The target was a TrkA-C domain-containing protein from Prevotellaceae, possibly a single domain of it, and the binder was a 115-residue nanobody. All structures and binding outcomes described here came from prediction, with nothing measured in an assay.

Target sequence: MSSSWFIVLGEMSVLFICLYWYLQHNHERKFAVVIEHDSIEGLTLGKVEELISRRFVVREIRLADSSNCIVHPDDDTVLHHGDHLLIQARPHEIEPIIAFLGQRENTTK

Starting nanobody, numbered sequentially along the chain: QVQLQESGGGLVQAGGSLRLSCAASGSSSIRELWTWYRQAPGKQREWVATMASDGDTRYASSVEGRFTLSRDNAKNTVYLQMNSLKPEDTAVYYCNLYWDNTFYWGQGTQVTVSS

The site on the target was largely helical, with adjoining loops. It offered hydrophobic side chains in Leu43, Leu51 and Phe100, and charged ones in Asp38, Glu41, Lys47 and Glu50.

In the starting model, the nanobody's CDR1 placed Leu33 against target Leu43, Leu51 and Phe100, and Thr35 against target Ser39. Framework Trp47 rested on target Asp38. In CDR2, Asp54 formed a salt bridge with target Lys47, while Arg58 hydrogen-bonded to the backbone of target Glu41 and Gly42. From CDR3, Tyr98 and Phe103 both reached target Phe100.

The first mutant combined aspartate 54 to glutamate with tyrosine 98 to arginine, and its predicted binding appeared greatly diminished. It had no reliable placement on the target. One substitution lengthened the partner of target Lys47, and the other put a charge where a ring had covered target Leu51 and Phe100. Either could have been responsible.

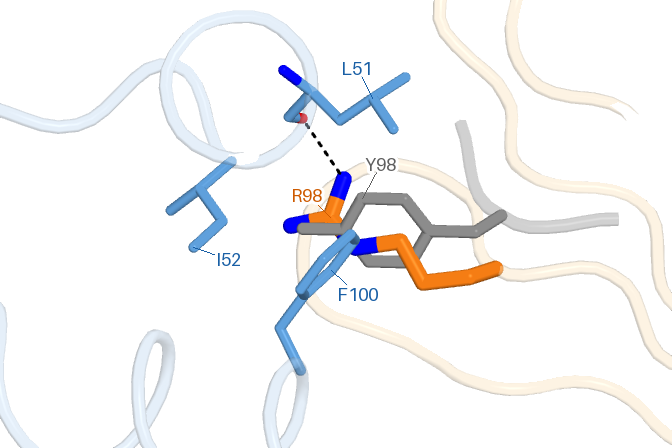
Tyrosine 98 to arginine near target Leu51, Ile52 and Phe100, with the old side chain in gray, the new one in orange and target residues in blue. Each close-up shows one of several predicted models, with close polar atoms joined by dashes; a bond that most other predictions lack is treated as absent in the text.

Given tyrosine 98 to serine alone, the mutant was expected to fall far short of the current lead, still the starting design. No convincing complex emerged. Serine keeps a hydroxyl but has no ring, so the likely problem was the loss of a broad surface against target Leu51 and Phe100.

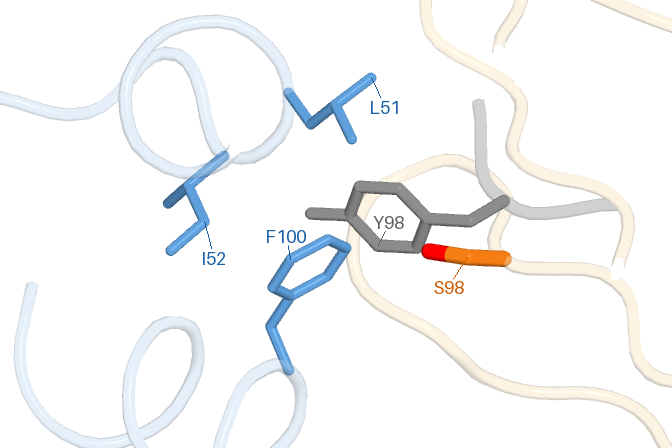
Tyrosine 98 to serine, with target Leu51, Ile52 and Phe100.

Our calculations indicated that threonine 50 to leucine, in CDR2, strongly disfavored complex formation. The threonine had only grazed target Ser39, and the mutant could not be placed with confidence. Such a slight contact hardly explains the result, though there may have been no room for a larger side chain.

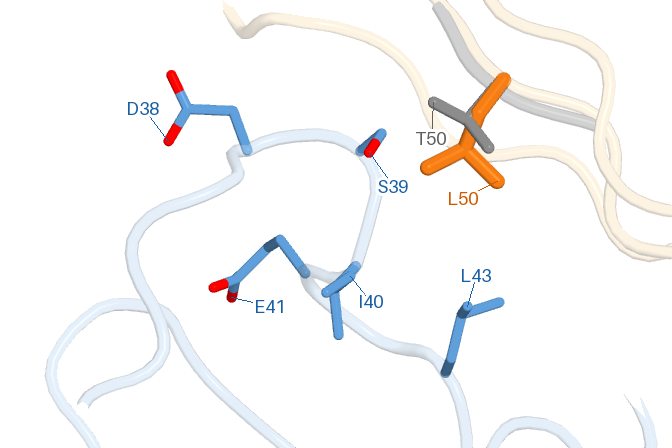
Threonine 50 to leucine, overlaid on the earlier pose beside target Asp38, Ser39 and Ile40.

When aspartate 56 to tryptophan and phenylalanine 103 to tyrosine were applied together, predicted binding went up sharply. Asp56, in CDR2, had made no persistent contact, whereas the indole lay against target Gly42 and Leu43. Glycine has no side chain, which probably let a flat ring approach closely. Tyr103 kept the packing on target Phe100 and added a hydrogen bond to that residue's backbone, and the nanobody's Arg58 shifted its packing from target Gly42 to Glu41. This mutant could not apportion the gain between its two substitutions, and both were carried forward as the current lead.

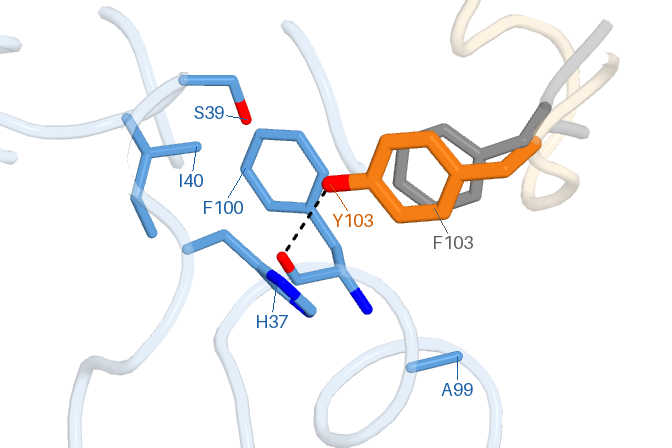
Phenylalanine 103 to tyrosine, with target His37, Ala99 and Phe100.

Introducing arginine 31 to tyrosine with tyrosine 98 to glutamate was predicted to lower binding severely. In the current lead, Arg31 of CDR1 lay against target Glu50 and Ser53, but the mutant found no dependable pose. It had lost a positive charge beside an acidic residue and gained a carboxylate facing target Leu51 and Phe100, and the two effects could not be separated.

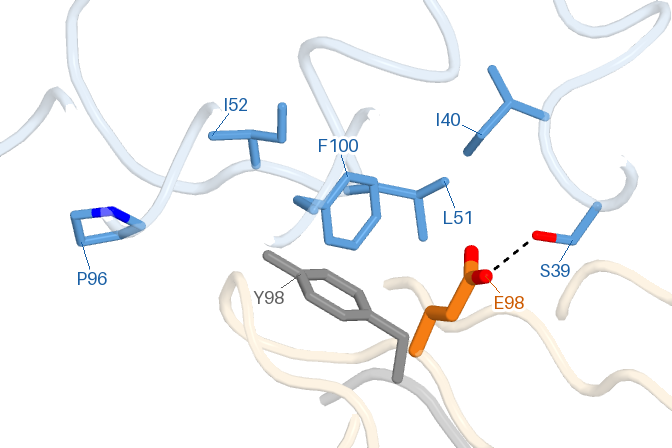
Tyrosine 98 to glutamate, with target Leu51, Ile52, Pro96 and Phe100.

In the presence of tyrosine 98 to arginine and tyrosine 103 to arginine, modelled binding appeared much weaker. Both rings that CDR3 had laid on target Phe100 were gone, and the position of the nanobody became uncertain. Two flexible cations, costly to strip of water, were presumably poor replacements on this nonpolar surface.

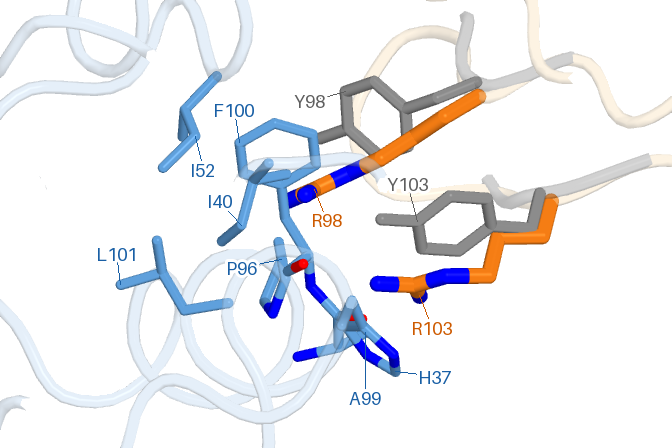
Tyrosines 98 and 103 to arginine, overlaid on the earlier pose near target His37, Ile52, Ala99 and Phe100.

With arginine 31 to glutamate, the mutant was expected to bind far less well than the current lead. The contacts with target Glu50 and Ser53 gave way to an ill-defined complex. Reversing the charge would put two carboxylates side by side, so repulsion from target Glu50 was a reasonable explanation.

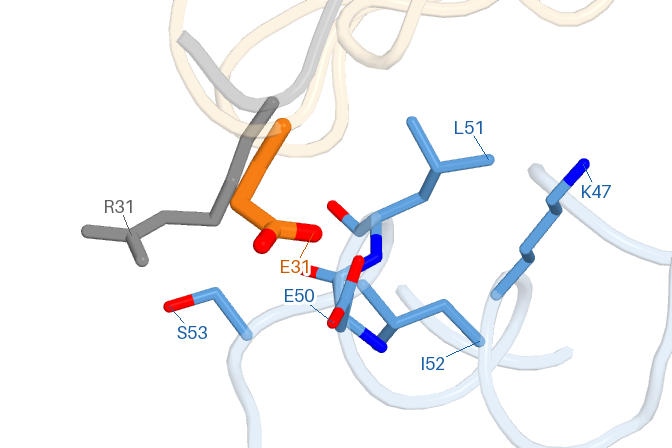
Arginine 31 to glutamate, overlaid on the earlier pose near target Lys47, Glu50 and Ser53.

The calculations indicated that tyrosine 103 to arginine on its own weighed heavily against complex formation. No trustworthy pose remained, even with the nanobody's Tyr98 in place. Arginine can donate hydrogen bonds, but it apparently could not stand in for a rigid ring that both packed on target Phe100 and presented a hydroxyl to its backbone.

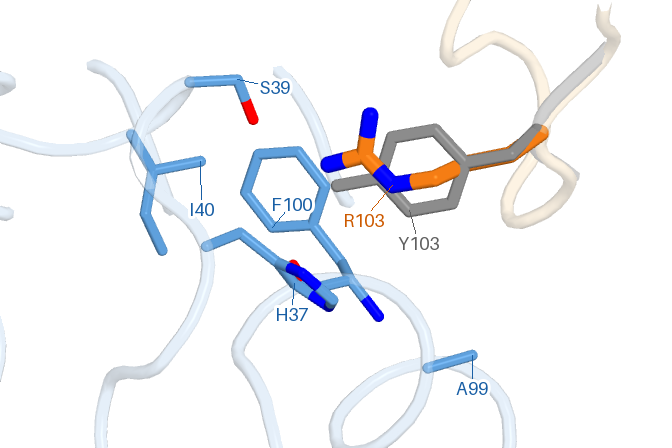
Tyrosine 103 to arginine, overlaid on the earlier pose near target His37, Ala99 and Phe100.

When tyrosine 98 to lysine was applied, computed binding went down steeply, and the nanobody had no settled position. Lysine has a hydrocarbon stem, but it is narrow and ends in a charge. It probably covered target Leu51 and Phe100 much less well than the ring had.

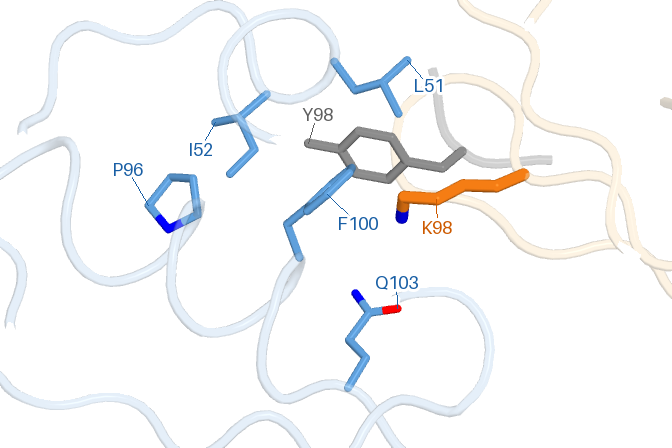
Tyrosine 98 to lysine, with target Leu51, Ile52, Pro96 and Phe100.

Introducing arginine 58 to asparagine was predicted to lower binding, though less drastically. The arginine had packed against target Glu41, and the shorter amide hydrogen-bonded to that residue's backbone. Elsewhere, the nanobody's Tyr98 lost touch with target Leu51, and its Asp54 came close to the like charge of target Glu50. These changes suggested a small shift of the whole nanobody that cost more than the hydrogen bond repaid.

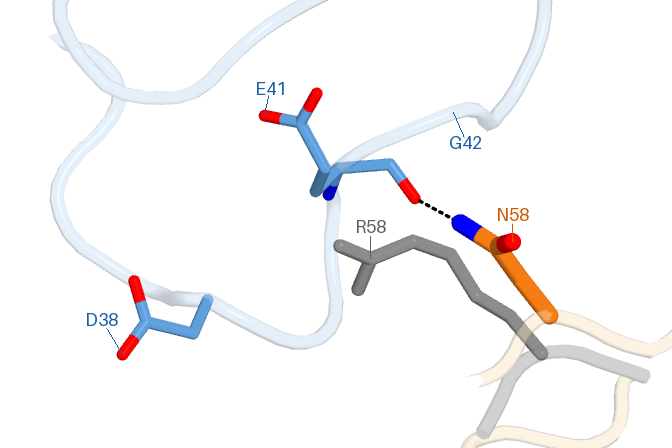
Arginine 58 to asparagine, with target Asp38, Glu41 and Gly42.

In the presence of aspartate 54 to glutamate alone, predicted binding appeared greatly reduced. The charge was unchanged, yet the complex with its salt bridge to target Lys47 was no longer reliably recovered. One extra methylene may have carried the carboxylate past the lysine or toward target Glu50, so even this conservative substitution seemed a poor fit.

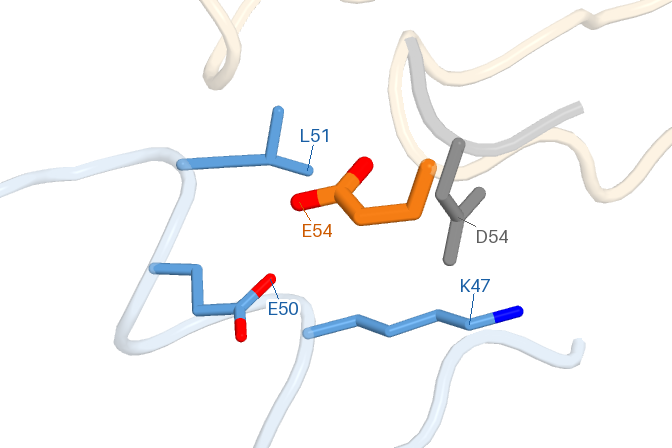
Aspartate 54 to glutamate, overlaid on the earlier pose near target Lys47, Glu50 and Leu51.

Given tyrosine 103 to leucine, the mutant was expected to trail the current lead by a wide margin, and it did not dock convincingly. Leucine is hydrophobic but offers neither a flat face for target Phe100 nor a hydroxyl for its backbone. Since the starting design had docked with phenylalanine here, the missing ring was probably the greater loss.

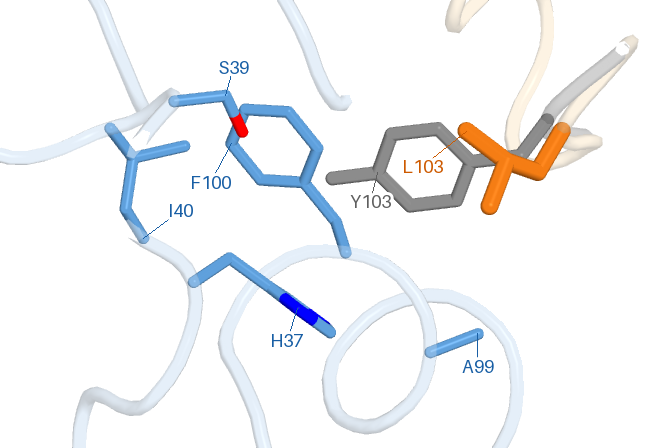
Tyrosine 103 to leucine, overlaid on the earlier pose near target His37, Ala99 and Phe100.

Our calculations indicated that threonine 35 to glycine together with tyrosine 103 to leucine strongly disfavored the complex. Glycine removed the side chain that had touched target Ser39, and again there was no secure pose. Because the leucine had done as much by itself, this said little about position 35.

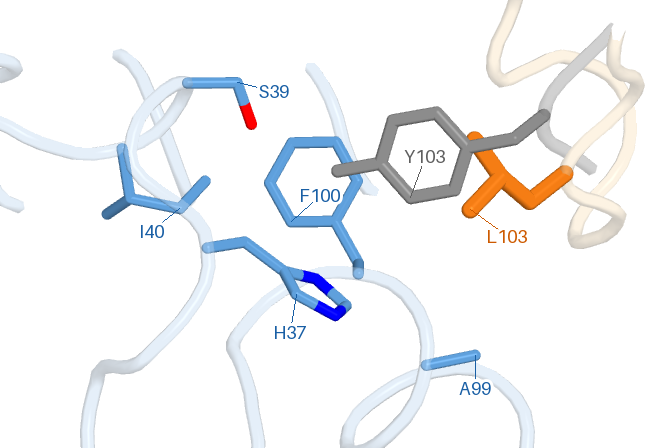
Tyrosine 103 to leucine in the double mutant, with target His37, Ser39, Ala99 and Phe100.

With aspartate 54 to tyrosine applied, modelled binding dropped a long way, leaving the arrangement of the two chains in doubt. A bulky, neutral ring cannot form the salt bridge with target Lys47. Taken with the glutamate result, this suggested that the position needed both a negative charge and a short reach.

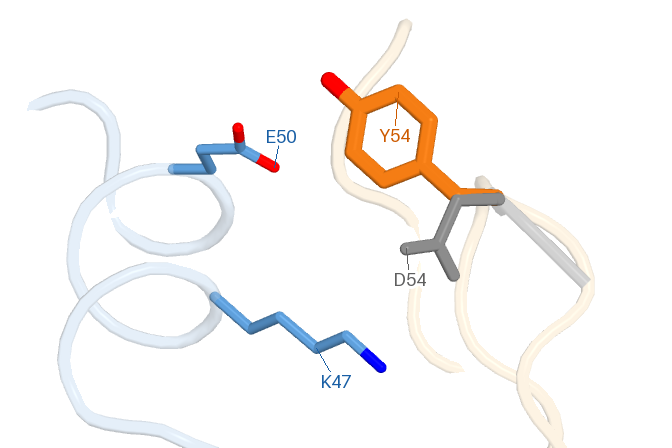
Aspartate 54 to tyrosine, overlaid on the earlier pose near target Lys47 and Glu50.

Introducing tryptophan 56 to aspartate, a return to the starting residue, was predicted to weaken binding. The packing on target Gly42 and Leu43 disappeared, and the aspartate found no lasting partner. The nanobody's Arg58 regained target Gly42 and its Tyr103 touched target His37, but these did not compensate. With Tyr103 held constant, this mutant showed that the tryptophan made its own contribution to the prediction.

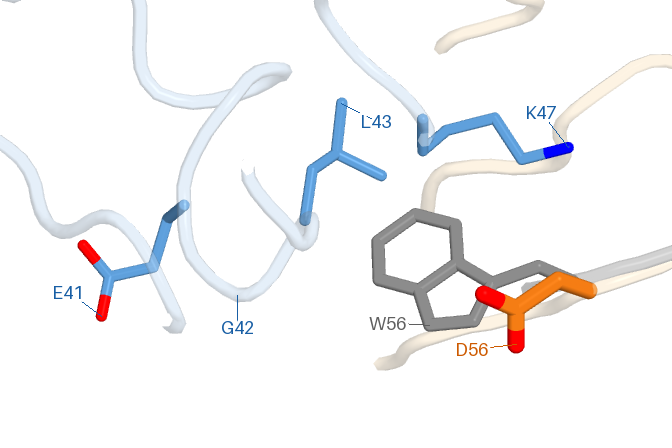
Tryptophan 56 to aspartate, with target Glu41, Gly42, Leu43 and Lys47.

In the presence of leucine 33 to tryptophan, computed binding appeared severely impaired. In the current lead, Leu33 was surrounded by target Ser39, Leu43, Leu51 and Phe100, and with the indole no credible complex formed. The leucine probably filled this central space already, so that extra bulk would hold the surfaces apart.

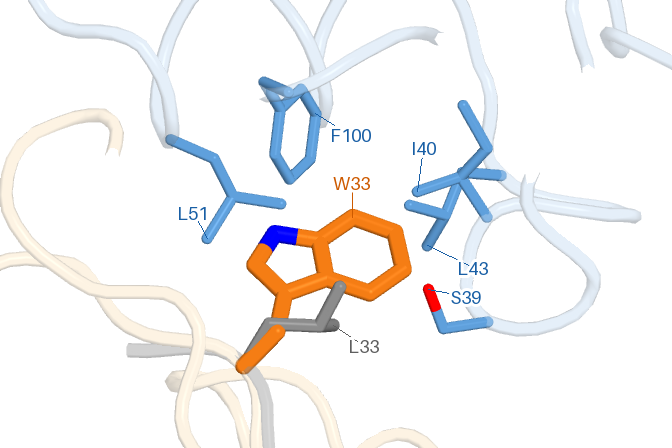
Leucine 33 to tryptophan, overlaid on the earlier pose among target Ser39, Leu43, Leu51 and Phe100.

Given tyrosine 98 to tryptophan, the mutant was expected to surpass the current lead. The indole kept the tyrosine's contacts with target Leu51 and Phe100, extended to target Ala99, and hydrogen-bonded to the backbone of target Leu51. The nanobody's Tyr103 also gained contact with target Ala99. A wider aromatic face carrying its own NH donor seemed well suited to a hydrophobic patch with an accessible carbonyl. The substitution was kept, and this became the current lead.

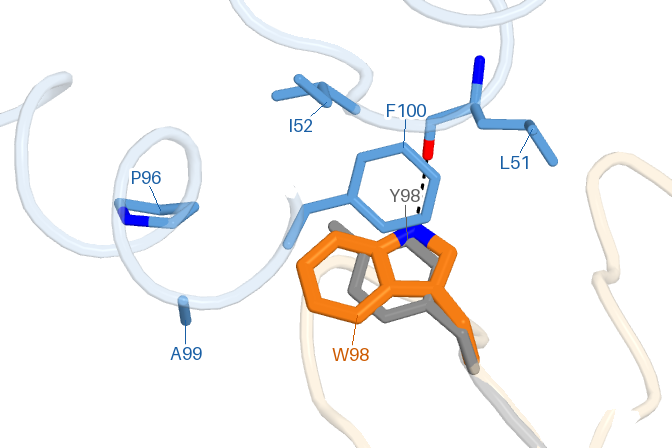
Tyrosine 98 to tryptophan, with target Leu51, Ile52, Pro96, Ala99 and Phe100.

The calculations indicated that arginine 31 to histidine with tryptophan 98 to isoleucine was highly unfavorable for complex formation. The mutant had no well-defined pose. Histidine, shorter and mostly neutral, would be a weaker partner for target Glu50, while isoleucine lacks both the indole's breadth and its donor for the backbone of target Leu51. Neither substitution was tested alone, so the cause stayed unresolved.

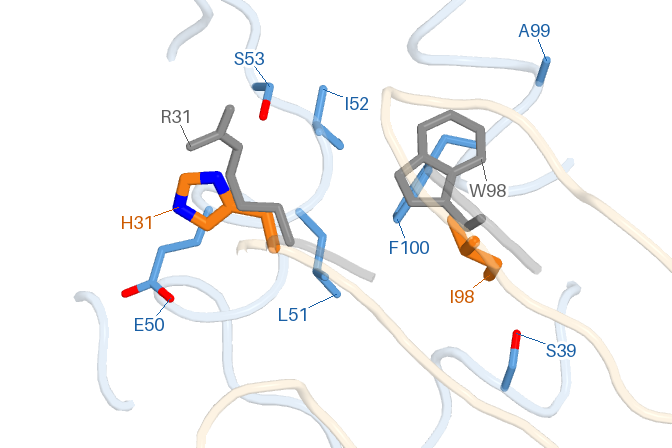
Arginine 31 to histidine and tryptophan 98 to isoleucine, with target Glu50, Leu51, Ser53, Ala99 and Phe100.

The best design overall therefore carried aspartate 56 to tryptophan, tyrosine 98 to tryptophan and phenylalanine 103 to tyrosine. It was predicted to bind far better than the starting nanobody, with a confidently modelled interface in which Asn101 of CDR3 also lay against target Ser53, Arg54 and Pro96.

Final nanobody: QVQLQESGGGLVQAGGSLRLSCAASGSSSIRELWTWYRQAPGKQREWVATMASDGWTRYASSVEGRFTLSRDNAKNTVYLQMNSLKPEDTAVYYCNLWWDNTYYWGQGTQVTVSS

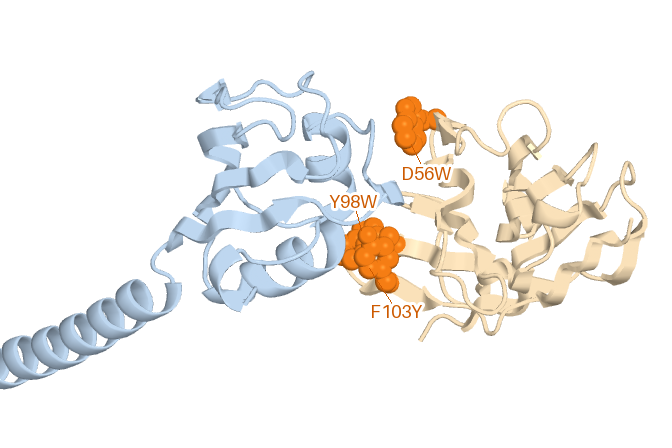
The whole final complex, with the target in pale blue, the nanobody in pale orange and the side chains that differ from the start as orange spheres.

For this target, the predictions favored covering its hydrophobic patch with aromatic side chains that could also hydrogen-bond to its backbone. On the nanobody, that meant tryptophan at 98 over target Leu51, Ala99 and Phe100, and tyrosine at 103 against target Phe100. They also favored a compact leucine at 33 in the middle and a tryptophan at 56 over target Gly42 and Leu43. Around this core, the preferred residues were a short aspartate at 54 for target Lys47, and arginines at 31 and 58 beside target Glu50 and Glu41. Nanobody Thr35 and Trp47 maintained contacts with target Ser39 and Asp38, but their importance was not tested in isolation. The predictions argued against giving up the ring at 98 or 103, adding bulk at 33 or 50, lengthening or neutralizing the acid at 54, shortening the arginine at 58, and placing a negative charge at 31.